User: A binder that covers greasy side chains with charged ones nearby has to bury the first kind without stranding the second. That is the problem posed by this largely helical site on a bacteriocin immunity protein from Streptococcus.

The target sequence: MFKKKKNEFYNKVTEIYNNQELLLSDKLRDELLKAIKGFQKGDRISYLAYRLFPYVLEETFSKPNKDLKEFKRYLEKVRWKYYFGEILGLAFMRN

The starting design, a 68-residue minibinder: DDDDDDDDELLRRLVKRHGKEAVIAAIIQALNFFIQKVADKYGDNPGIVAEEARSAVAFVVKLIKKIQ

Here is the predicted structure of the unmutated complex.
Amino acid sequence: MFKKKKNEFYNKVTEIYNNQELLLSDKLRDELLKAIKGFQKGDRISYLAYRLFPYVLEETFSKPNKDLKEFKRYLEKVRWKYYFGEILGLAFMRN
Amino acid sequence: DDDDDDDDELLRRLVKRHGKEAVIAAIIQALNFFIQKVADKYGDNPGIVAEEARSAVAFVVKLIKKIQ
Repeated sequence: MFKKKKNEFYNKVTEIYNNQELLLSDKLRDELLKAIKGFQKGDRISYLAYRLFPYVLEETFSKPNKDLKEFKRYLEKVRWKYYFGEILGLAFMRN
Repeated sequence: DDDDDDDDELLRRLVKRHGKEAVIAAIIQALNFFIQKVADKYGDNPGIVAEEARSAVAFVVKLIKKIQ
């Protein structure tokens, strides 16, 4: 696990969570907080990004915002690693 | 993008062990499964379904290009 990547994820999530000008919905704020707590418990950042992305996507449809769109693009880069890595591992029964 | 090298190594090992066709088939199956789940969960919001599908397909195209 790369410290640089972990610090970047945490910083970006907390920046969005604490940005009061975004006027985030209660649902997205709750999911961001869950992601912060999951990070602190050691959950993989690709997993956290995978879980968080649909809520960020929903928010960008209702409230266009430059910072939120950039955060969405960041999550896209990180999230697919989890999904396809997990499924390919299952498909081939690694070991 | 910074983690592409780690994914490349996993992908390379799977292709060597199981063959290109098997790995590509697994990727396509995973894509279809994801799209079905998104359609089930967000079926009343075609904008979300479309964007999730676009994002997944774009990533799958990138993966398949790495295999070829």

What kind of evidence do we have?

Reply: All structures and binding outcomes here are computed, and none of these binders has been made or assayed. Each design is compared with the working design, the best up to that point.

User: What does Phe34→Val do? In the binder's second helix, Phe34 lies against the target's Tyr50, Trp80 and Tyr83.

Reply: Expected binding is about the same, so the working design stays. Valine keeps Trp80 and Tyr83 and trades Tyr50 for Phe84, while a few contacts elsewhere come and go. A smaller nonpolar group seems to suffice here.

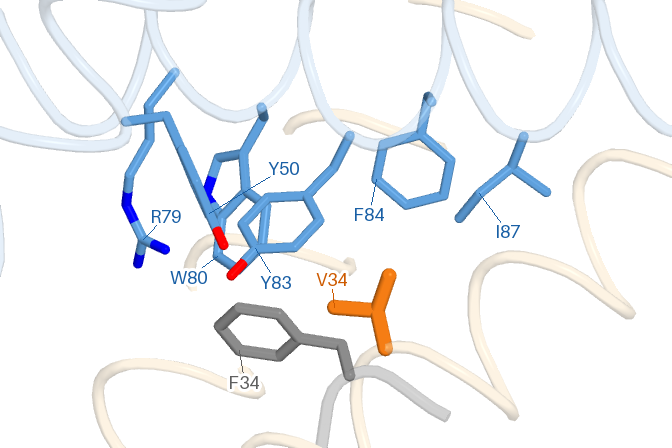
Phe34→Val near the target's Tyr50, Trp80, Tyr83 and Phe84, with the old side chain gray, the new one orange and target residues blue. Each close-up shows one of several predicted models, with close polar atoms joined by dashes; the description keeps to bonds found in a majority of the models.

User: Glu52, in the third helix, touches the target's Phe53 and Leu57 and forms a salt bridge with its Arg79. What about Glu52→Lys?

Reply: This design is expected to be a weaker binder and is set aside. It has no reliably predicted placement on the target. Losing the salt bridge and bringing a positive charge toward Arg79 is the likely cause.

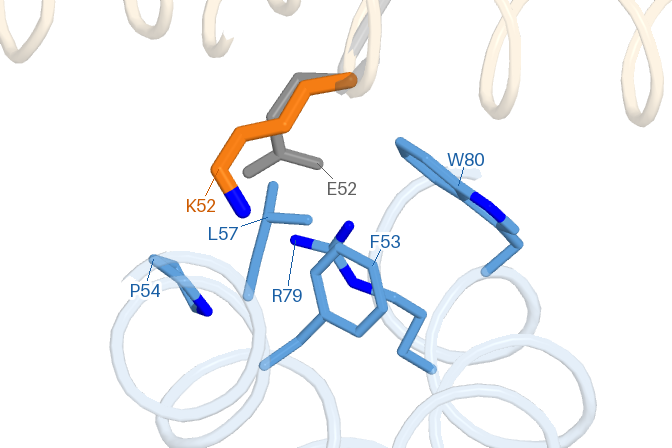
Glu52→Lys beside the target's Phe53, Leu57 and Arg79.

User: And Asp3→Trp, in the first helix, where the aspartate only grazes the target's Lys5 and Lys81?

Reply: No real change in binding is predicted, and the aspartate stays. Tryptophan leans on Lys81, but the binder's Ser55 stops packing against the target's Trp80, perhaps offsetting the gain.

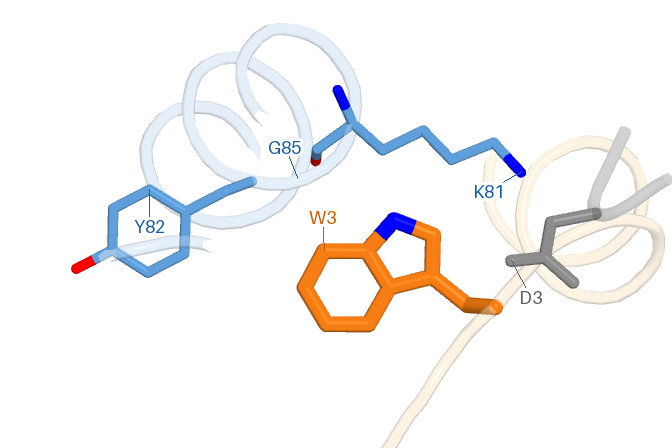
Asp3→Trp near the target's Lys81, Tyr82 and Gly85.

User: Ala26, in the second helix, rests on the target's Phe92. How does Ala26→Ile fare?

Reply: It should bind about as well as the working design, by prediction, and is not kept. Isoleucine reaches the target's Leu88 and Ala91 as well as Phe92. There seems to be room here, but more contact brings no clear benefit.

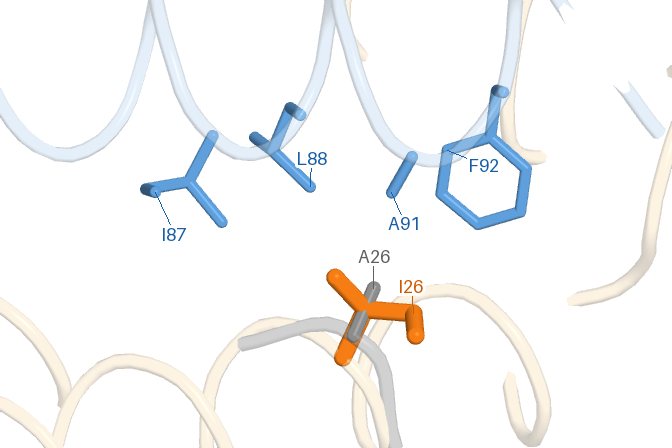
Ala26→Ile with the target's Leu88, Ala91 and Phe92.

User: What about Phe59→Met? This third-helix ring sits against the target's Trp80 and Phe84.

Reply: Expected binding is level, so phenylalanine remains. Methionine touches both target rings, though the binder's Ser55 no longer packs on Trp80. A flexible hydrophobic chain can apparently stand in for the aromatic one.

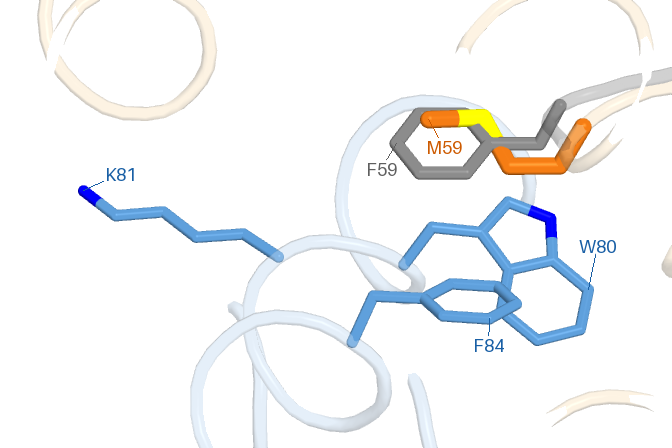
Phe59→Met with the target's Trp80, Lys81 and Phe84.

User: One turn along, Leu63 also touches the target's Phe84. What follows from Leu63→Phe?

Reply: A weaker binder is expected, and leucine stays. The prediction settles on no dependable arrangement, so new contacts can't be read from it. A larger, rigid ring may not fit where several binder side chains already surround Phe84.

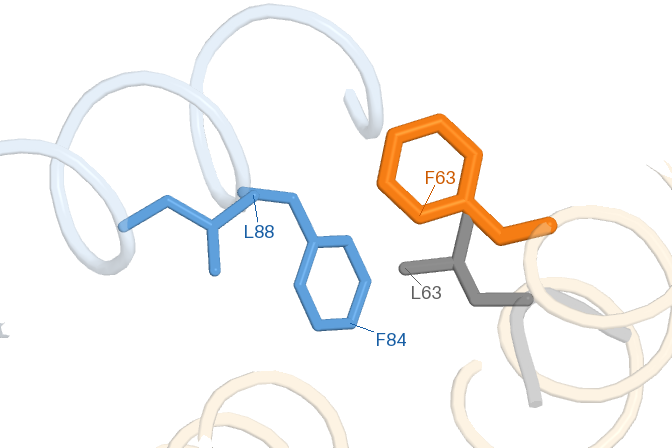
Leu63→Phe near the target's Phe84 and Leu88.

User: In the second helix, Ile27 meets the target's Leu88. How does Ile27→Met compare?

Reply: It is expected to bind more weakly and is dropped. Its position on the target is uncertain. Both residues are hydrophobic, so isoleucine's compact, branched shape may matter, either against Leu88 or within the binder's own fold.

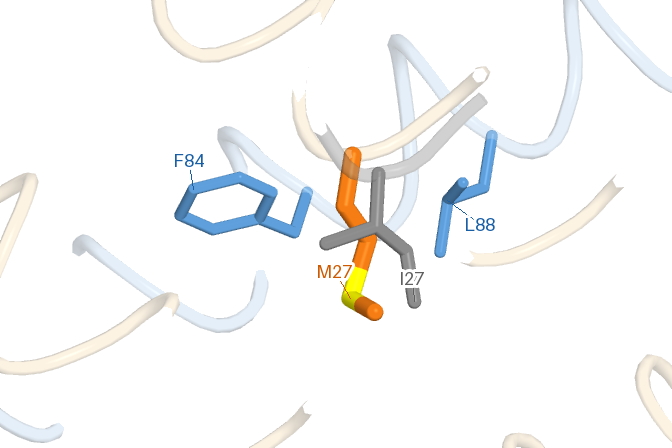
Ile27→Met near the target's Phe84 and Leu88.

User: Ala30, in the same helix, lies against the target's Phe84 and Ile87, and its backbone hydrogen-bonds to Tyr83. What does Ala30→Val give?

Reply: The expectation is a weaker binder, with no trustworthy model of the complex, so alanine is retained. The helix approaches the target closely here, and valine's extra methyl groups could push it away.

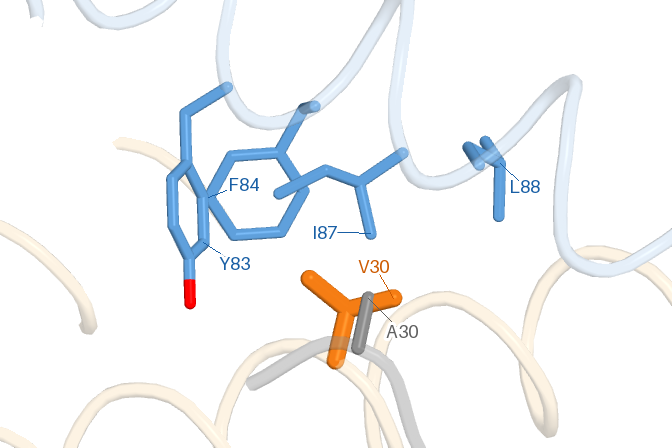
Ala30→Val among the target's Tyr83, Phe84, Ile87 and Leu88.

User: Back at Glu52, which touches the target's Phe53 and Leu57 and pairs with Arg79, what about Glu52→Leu?

Reply: This too is expected to be a weaker binder and is not adopted. No convincing complex emerges. Leucine might suit the nonpolar neighbors, but like lysine it cannot pair with Arg79, which suggests that the negative charge matters.

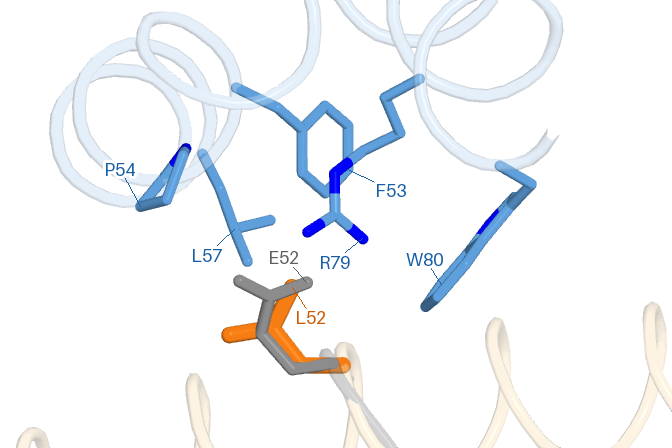
Glu52→Leu beside the target's Phe53, Leu57 and Arg79.

User: Consider Gly47→Trp + Glu52→Phe, both in the third helix. Gly47 only brushes the target's Phe61, while Glu52 has its contacts with Phe53, Leu57 and Arg79.

Reply: Together they are expected to weaken binding, and neither is kept. The binder again lacks a reliable placement. Losing the Arg79 salt bridge would fit the other substitutions at 52, but the tryptophan's own effect can't be separated out.

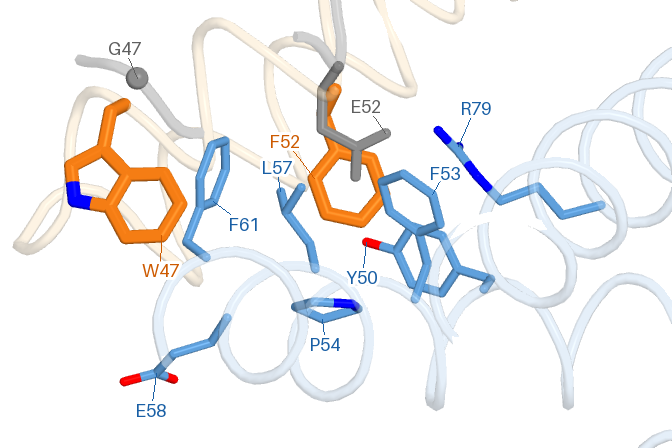
Gly47→Trp + Glu52→Phe near the target's Phe53, Leu57, Phe61 and Arg79.

User: Asp7, in the first helix, lies against the target's Lys81. What happens with Asp7→Leu?

Reply: This is expected to be a stronger binder, and it becomes the working design. Leucine keeps Lys81 and also reaches the target's Phe84, while the binder's Asp4 now touches Lys81 too. Asp7 had no salt bridge to lose, and a nonpolar group probably suits both the lysine's hydrocarbon stem and the ring.

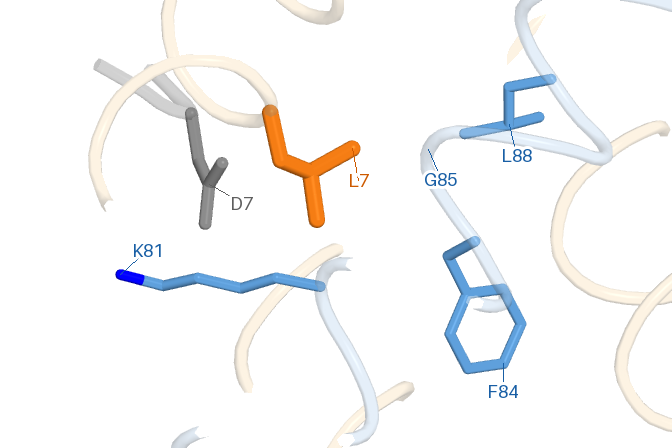
Asp7→Leu with the target's Lys81, Phe84 and Leu88.

User: What about Asp1→Ser + Asp3→Glu, at the binder's N-terminus? Neither aspartate has a lasting contact with the target in the working design.

Reply: A stronger binder is expected, so both substitutions join Leu7. Ser1 makes no steady contact, but Glu3 settles against the target's Arg44, Ile45 and Ser46, hydrogen-bonding to the backbone of the last two and to the Ser46 side chain. Elsewhere, the binder's Tyr42 gains a hydrogen bond to the target's Glu58. Glutamate's longer reach is a plausible explanation, though neither substitution appears alone and the credit can't be assigned.

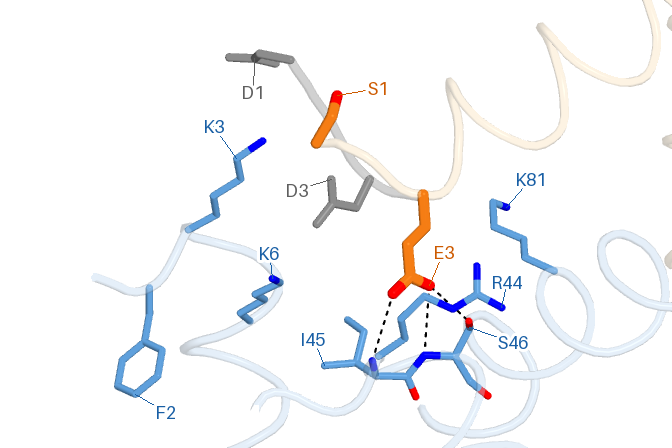
Asp1→Ser + Asp3→Glu near the target's Arg44, Ile45 and Ser46.

User: Ala56, in the third helix, sits against the target's Trp80. How does Ala56→Tyr do?

Reply: The design is expected to be a much weaker binder, and alanine stays. No credible bound arrangement is found. The small methyl group probably lets the helix lie close to Trp80, where a tyrosine ring would collide.

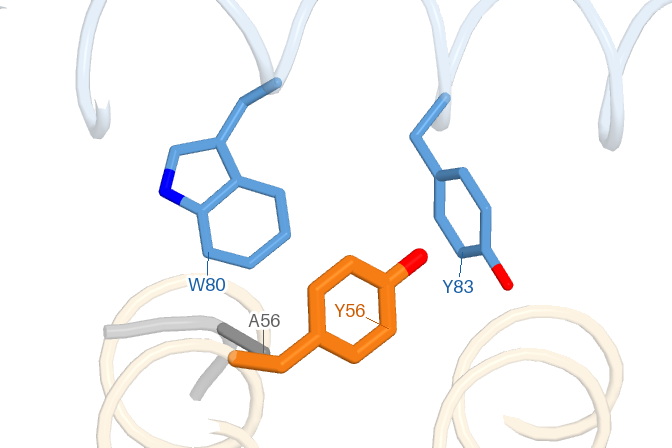
Ala56→Tyr near the target's Trp80 and Tyr83.

User: Returning to Phe59, against the target's Trp80 and Phe84, what does Phe59→Tyr change?

Reply: Predicted binding hardly moves, and the working design stands. Tyrosine keeps both contacts, although the binder's Asp2 loses its salt bridge to the target's Lys5 and Phe34 leaves Tyr50. As with methionine, covering the two rings seems to count for more than the exact side chain.

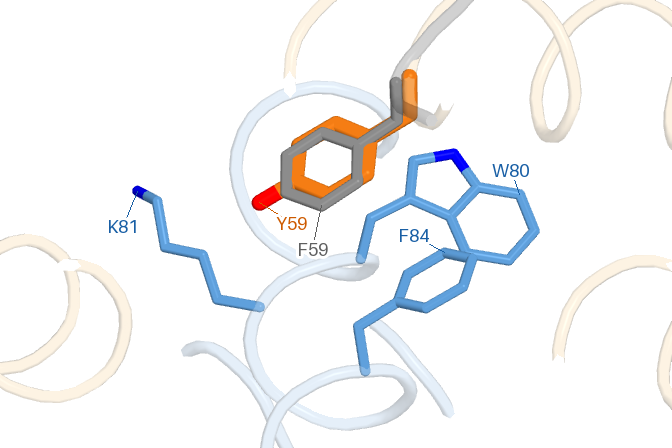
Phe59→Tyr with the target's Trp80, Lys81 and Phe84.

User: Glu51, in the third helix, touches the target's Leu57 and forms a salt bridge with Lys72, close to the like-charged Glu76. What of Glu51→Asp?

Reply: It is expected to be a stronger binder and takes over as the working design. Aspartate keeps the Lys72 bridge, stays near Glu76 and touches Phe61 instead of Leu57. The binder's Asp4 gains contact with the target's Lys5, but Asp2 loses its bridge there, Phe34 loses Tyr50 and a backbone hydrogen bond to Tyr83, and Arg54 comes near the target's Lys72, another positive charge. The shorter acid may fit better, but these mixed changes don't clearly explain the gain.

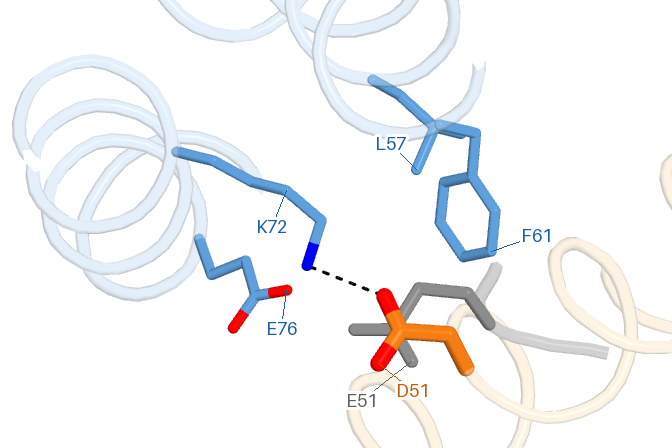
Glu51→Asp among the target's Leu57, Phe61, Lys72 and Glu76.

User: The binder's Phe34 now rests on the target's Trp80 and Tyr83. What does Phe34→Tyr do?

Reply: Weaker binding is expected, so phenylalanine is kept. Tyrosine holds both contacts and adds a hydrogen bond to the target's Arg79, and the binder's Glu52 picks up Phe53, so the contacts don't account for the loss. Since valine was tolerated, the position may prefer a wholly nonpolar group, with the hydroxyl costing more to strip of water than its bond repays.

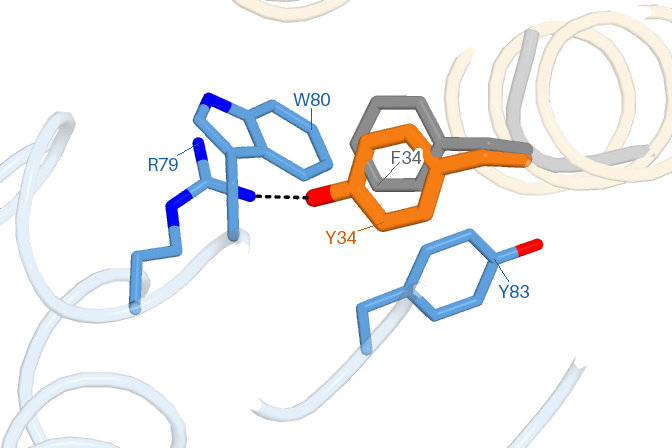
Phe34→Tyr with the target's Arg79, Trp80 and Tyr83.

User: Asp4, in the first helix, touches and forms salt bridges with the target's Lys5 and Lys81. What about Asp4→Glu?

Reply: It is expected to be neither a stronger nor a weaker binder, and Asp4 stays. Glutamate loses both bridges and only skims Lys5. Those pairings may be worth little, as is common for charges exposed to water.

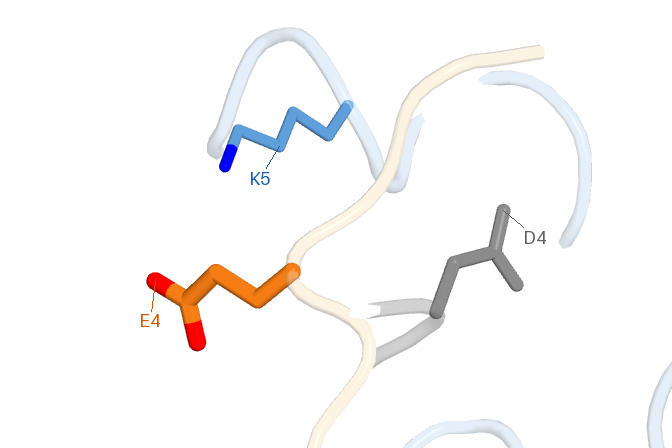
Asp4→Glu near the target's Lys5.

User: Which design comes out best overall?

Reply: The one carrying Asp1→Ser + Asp3→Glu + Asp7→Leu + Glu51→Asp. It is expected to be a much stronger binder than the starting design, and its interface is predicted with confidence.

Its sequence: SDEDDDLDELLRRLVKRHGKEAVIAAIIQALNFFIQKVADKYGDNPGIVADEARSAVAFVVKLIKKIQ

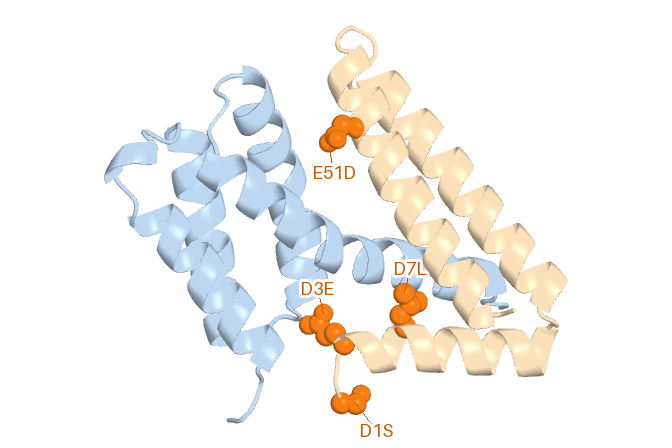
The whole final complex, with the target pale blue, the binder pale orange and side chains that differ from the start as orange spheres.

User: So what does this target want from a binder?

Reply: The predictions favor close nonpolar packing along the target's Trp80, Tyr83, Phe84, Leu88 and Phe92. On the binder, that means small alanines at 30 and 56, isoleucine at 27, leucine at 63, and leucine at 7 to reach Phe84. Positions 26, 34 and 59 are more forgiving, each accepting another hydrophobic side chain.

Around that core they favor well-placed acids: Glu52 for the target's Arg79, Asp51 for its Lys72, and Glu3, introduced together with Ser1, for hydrogen bonds at its Ile45 and Ser46.

They argue against removing the charge at 52, adding bulk at 30, 56 or 63, and putting methionine at 27 or tyrosine at 34. An extra contact or hydrogen bond does not by itself promise better predicted binding.